The antibody Fv covered a helical face and the neighbouring loops of a bacterial TusA family sulfurtransferase, a surface where arginines and glutamates surround a hydrophobic patch. All structures and binding effects here came from computation, not experiment.

Target: MSELPDAHVEWDAGRLGCGEVLVMLRSRMRRLAGGQVLKVTVRDLGAPEEMPAWCRMTRRRLLRADHPDYWIEQRQEP

Starting design: VH: EVQLVESGGGLVQPGGSLRLSCAASGFTISDGVVHWVRQAPGKGLEWVASILPDDDITYYADSVKGRFTISADTSKNTAYLQMNSLRAEDTAVYYCARGGLGRGLGAFDYWGQGTLVTVSS VL: DIQMTQSPSSLSASVGDRVTITCRASQSIRNFLAWYQQKPGKAPKLLIYSASTLQSGVPSRFSGSRSGTDFTLTISSLQPEDFATYYCQQYYSVESYTFGQGTKVEIK

H: and L: mark the antibody's heavy and light chains, each numbered sequentially; residues without a prefix belong to the target. Each design was compared with the parent, the best design up to that point.

## Design 1

H:I57V/H:G102R shortened an isoleucine lying against Thr58, Arg59 and Arg75, and enlarged a glycine that grazed Gly19, Leu22 and Val23. Predicted affinity decreased. No reliable pose emerged, but lost packing or crowding by the arginine could have been responsible.

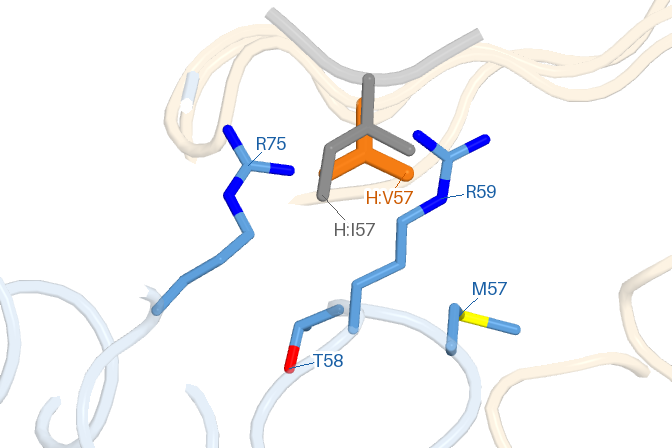
H:I57V beside Thr58, Arg59 and Arg75, with the old side chain gray, the new one orange and target residues blue. Dashes in these pictures mark polar contacts in a single prediction; the discussion ignores those that don't recur across predictions.

## Design 2

H:L52D/H:D55E/L:R30W changed three contacts. H:Leu52 had rested on Met57 and Thr58, H:Asp55 had formed salt bridges with Arg26 and Arg60, and L:Arg30 had leaned on Glu49. The combination was predicted to be deleterious, and its pose was uncertain. Putting a carboxylate against methionine may have been costly.

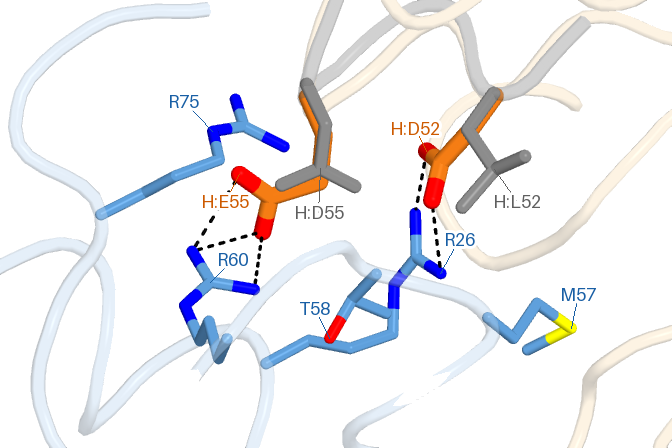
H:D55E and H:L52D with Arg26, Met57, Thr58, Arg60 and Arg75.

## Design 3

H:S30N/H:L52Y enlarged a serine at the fringe of Arg26 and the leucine on Met57 and Thr58. By the model, this design was less likely to bind. It could not be placed with confidence; perhaps tyrosine was too bulky for the leucine's space.

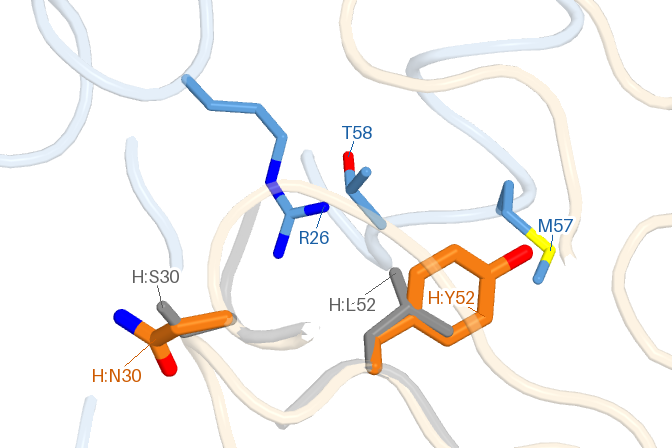
H:L52Y and H:S30N, laid onto the parent's pose, near Arg26, Met57 and Thr58.

## Design 4

H:D55M/H:I57W/H:R103I replaced the aspartate bridging Arg26 and Arg60, the isoleucine against Arg59 and its neighbours, and an arginine skimming Gly19, Leu22 and Glu50. Predicted affinity fell, with no dependable pose. Methionine cannot form salt bridges, and tryptophan may have crowded the target's loops.

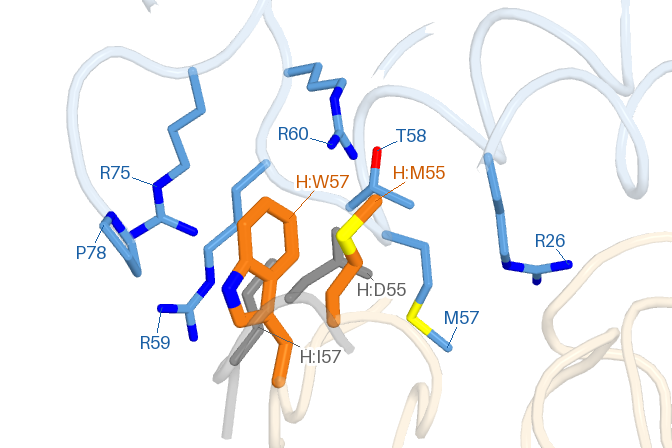
H:I57W and H:D55M among Arg26, Thr58, Arg59, Arg60 and Arg75.

## Design 5

L:R30Y/L:V94P altered the arginine against Glu49 and the valine against Met57. The pair was predicted to be beneficial, and this design became the parent. L:Tyr30 only brushed Glu49, while L:Pro94 kept the Met57 contact. Proline may have stiffened its loop in a useful shape, though the contacts alone did not explain the gain.

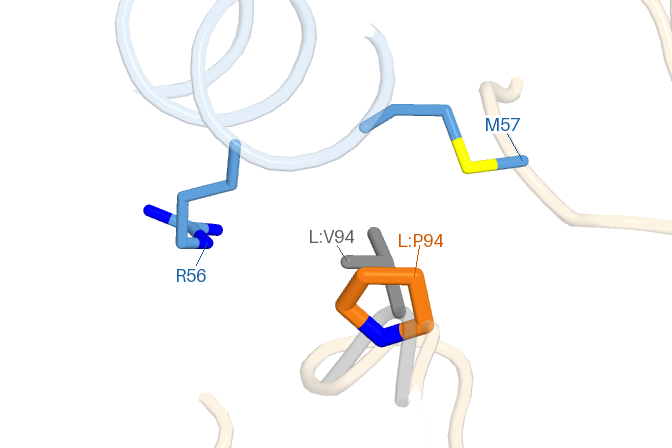
L:V94P next to Arg56 and Met57.

## Design 6

H:I57M/L:F32R exchanged the isoleucine on Thr58, Arg59 and Arg75, and a phenylalanine covering Glu49 and Ala53. Predicted affinity decreased sharply, and the model found no convincing pose. Two compact hydrophobic shapes had given way to flexible chains, which probably packed less well.

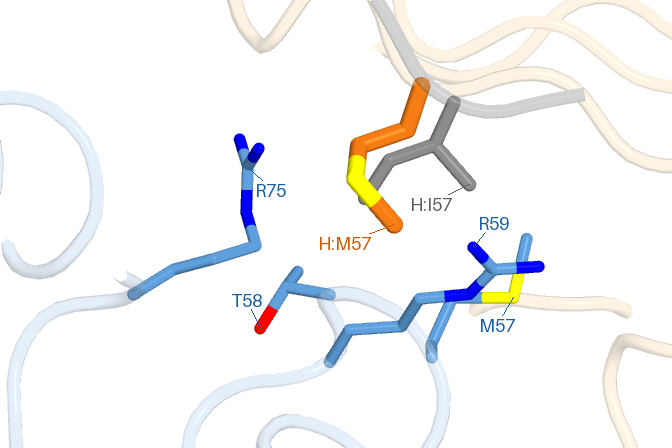
H:I57M facing Thr58, Arg59 and Arg75.

## Design 7

H:L52D/H:G102S changed the leucine on Met57 and Thr58 and the glycine near Leu22 and Val23. This design was much less likely to bind, by the model, and lacked a trustworthy pose. Both designs carrying H:Asp52 had now fared poorly, suggesting that a partly buried charge was unwelcome there.

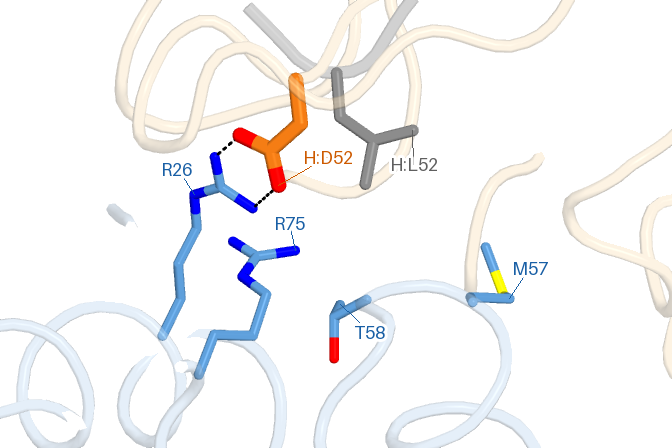
H:L52D with Arg26, Met57, Thr58 and Arg75.

## Design 8

H:D55E/L:E95D lengthened the aspartate paired with Arg26 and Arg60 and shortened a glutamate with no steady target contact. Predicted affinity increased, and both edits were carried forward. H:Glu55 formed salt bridges with Arg30, Arg60 and Arg75 and kept a backbone hydrogen bond with Arg75, while L:Asp95 stayed clear of the target. The extra methylene plausibly reached further into the arginine cluster, so the loss in design 2 probably came from its other edits.

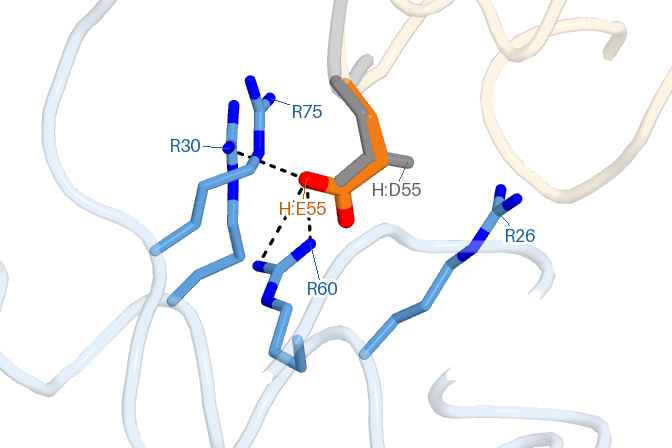
H:D55E amid Arg26, Arg30, Arg60 and Arg75.

## Design 9

H:R103G/L:P94V removed an arginine just touching Glu50 and reverted the proline on Met57. The edits were predicted to be deleterious. H:Gly103 made no steady contact, and L:Val94 lay against both Arg56 and Met57. Since packing persisted, looser loops or a lost attraction to Glu50 were possible causes.

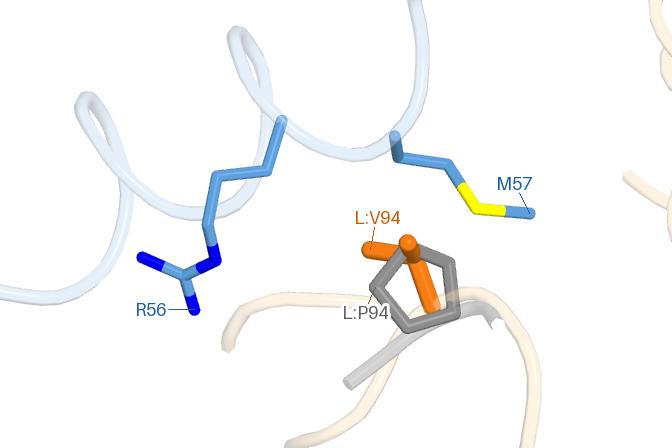
L:P94V beside Arg56 and Met57.

## Design 10

H:E55S/H:L101P/L:Y92Q replaced the glutamate in the arginine cluster, a leucine with no steady contact, and a tyrosine that packed against Arg56 and shared a backbone hydrogen bond with it. Predicted affinity dropped steeply, and no pose was credible. Losing the charge and the aromatic ring could each have hurt, as could proline's constraint on the backbone.

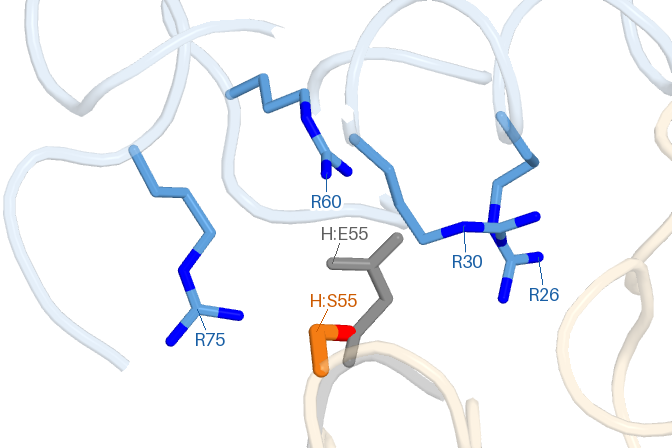
H:E55S with Arg26, Arg30, Arg60 and Arg75.

## Design 11

H:I57Q/H:L105K put polar side chains in place of the isoleucine on Thr58, Arg59 and Arg75 and a leucine on Met57. The model rated this design far less likely to bind and could not settle its position. Burying an amide and a charge would likely have cost hydration without restoring the packing.

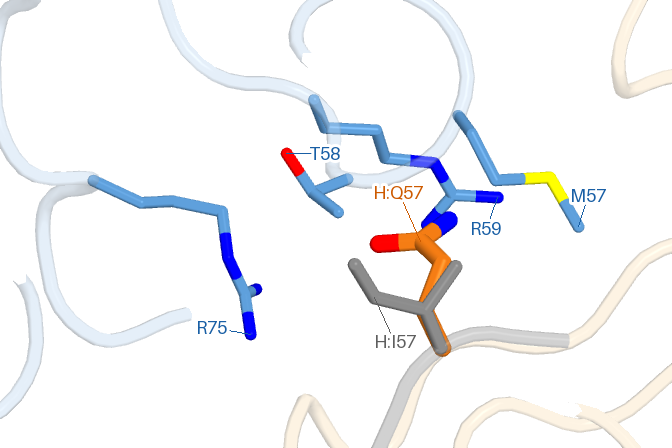
H:I57Q, laid onto the parent's pose, near Thr58, Arg59 and Arg75.

## Design 12

H:Y59L/H:G104D changed a glycine grazing Leu22 and Glu50, and a tyrosine that hydrogen-bonded to the backbone of Arg56 and Met57 while both packing against and bonding to Arg59. The pair was predicted to be strongly deleterious, with no reliable pose. Leucine could not supply those hydrogen bonds, and aspartate may have repelled Glu50.

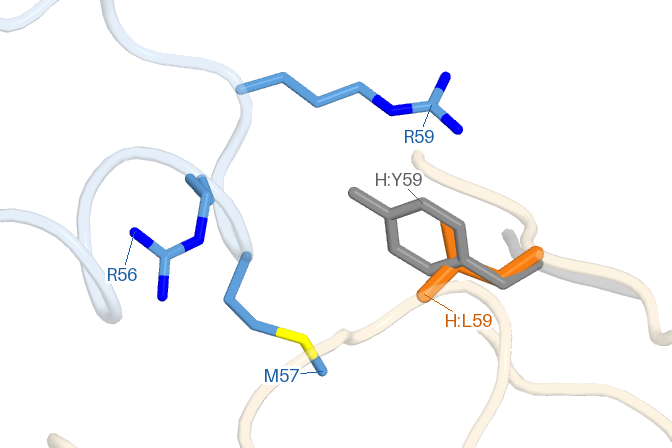
H:Y59L alongside Arg56, Met57 and Arg59.

## Design 13

H:D54N/L:P94Q neutralized an aspartate holding Arg30 through a salt bridge and a backbone hydrogen bond, and replaced the proline on Met57. A large decrease in predicted affinity followed. H:Asn54 merely rested against Arg30, and L:Gln94 still met Met57. Elsewhere, H:Glu55 traded Arg75 for Arg26, and L:Tyr92 lost its hydrogen bond with Arg56. The missing charge was a likely contributor, though it was not tested alone.

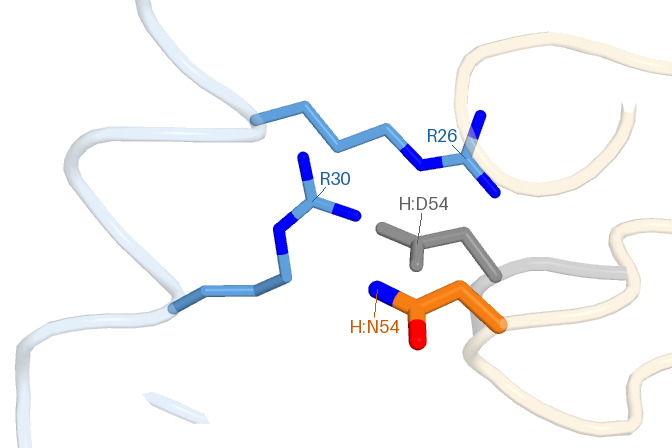
H:D54N with Arg26 and Arg30.

## Design 14

H:Y59F/H:L101I removed the hydroxyl from the tyrosine bonded to Arg56, Met57 and Arg59, and reshaped a leucine with no steady contact. By the model, binding became less likely. H:Phe59 packed against Met57 and Arg59 without the hydrogen bonds, and H:Ile101 stayed off the target. The ring alone therefore seemed insufficient.

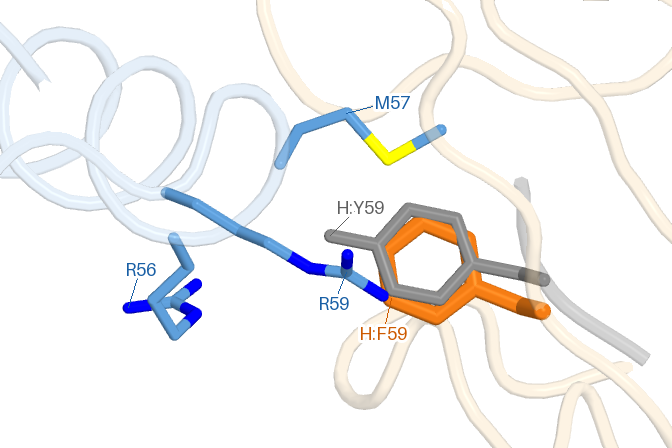
H:Y59F against Arg56, Met57 and Arg59.

## Design 15

H:G102S/L:N31S/L:Y91G altered the glycine skimming Gly19 and Leu22, an asparagine hydrogen-bonded to Glu49, and a tyrosine with no steady contact. Predicted affinity increased greatly, making this the new parent.

H:Ser102 nestled against Leu22 and Val23, which pointed to H:L52D as the likelier problem in design 7. L:Ser31 added a backbone hydrogen bond with Glu49, which also gained packing from L:Tyr30 and a salt bridge from the framework residue L:Arg66. L:Gly91 made no steady contact, but L:Pro94 reached Arg56. Meanwhile, H:Val33 and H:Leu52 left Met57, and H:Tyr59 lost its hydrogen bond to Arg59. Smaller light-chain side chains may have let the Fv reseat, though no single edit could be credited.

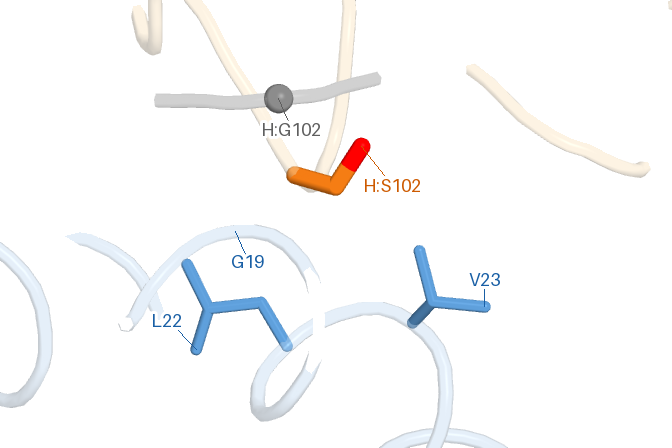
H:G102S beside Gly19, Leu22 and Val23.

## Design 16

H:S102G/H:L105P/L:Y92R replaced the serine on Leu22 and Val23, the leucine now touching Leu22, Ala53, Trp54 and Met57, and the tyrosine on Arg56. The set was predicted to be highly deleterious. H:Gly102 and H:Pro105 made only glancing contacts, and L:Arg92 brought a positive charge close to Arg56. L:Ser31 lost its backbone bond with Glu49, and L:Pro94 left Arg56. Regained contacts from H:Asp31 to Arg26 and H:Leu52 to Met57 apparently could not offset the repulsion and lost packing.

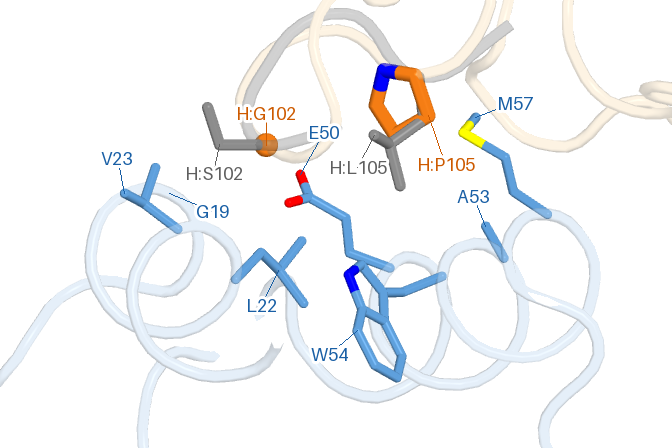
H:L105P and H:S102G over Leu22, Val23, Ala53, Trp54 and Met57.

## What the predictions favored

Design 15 was the best overall, with a confidently modelled interface and far higher predicted affinity than the start. It carried H:D55E/H:G102S/L:R30Y/L:N31S/L:Y91G/L:V94P/L:E95D.

Final design: VH: EVQLVESGGGLVQPGGSLRLSCAASGFTISDGVVHWVRQAPGKGLEWVASILPDEDITYYADSVKGRFTISADTSKNTAYLQMNSLRAEDTAVYYCARGGLSRGLGAFDYWGQGTLVTVSS VL: DIQMTQSPSSLSASVGDRVTITCRASQSIYSFLAWYQQKPGKAPKLLIYSASTLQSGVPSRFSGSRSGTDFTLTISSLQPEDFATYYCQQGYSPDSYTFGQGTKVEIK

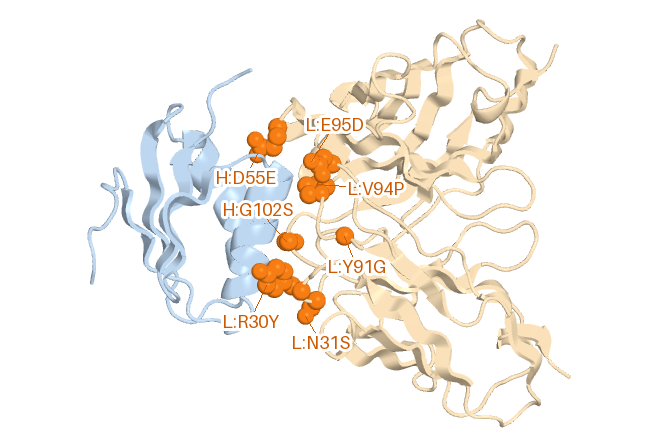
The final complex, with the target pale blue, the binder pale orange and side chains that differ from the start as orange spheres.

Because edits came in groups, each positional preference remained an inference. The predictions favored acids facing the target's arginines: H:Asp31 and H:Asp54 toward Arg26 and Arg30, and the longer H:Glu55 toward Arg60 and Arg75. They favored branched hydrophobic side chains at H:Leu52 and H:Ile57 against Thr58, and at H:Leu105 on the patch around Trp54 and Met57, with small H:Ser102 beside Leu22 and Val23. The stretch from Arg56 to Arg59 suited H:Tyr59 with its hydroxyl, together with L:Tyr92 and L:Pro94. Glu49 suited polar partners in L:Ser31 and L:Arg66, flanked by the rings of L:Tyr30 and L:Phe32.

The predictions argued against neutralizing H:Asp54 or H:Glu55, putting charge or extra bulk into the hydrophobic contacts, removing the hydroxyl of H:Tyr59, and placing a positive charge beside Arg56.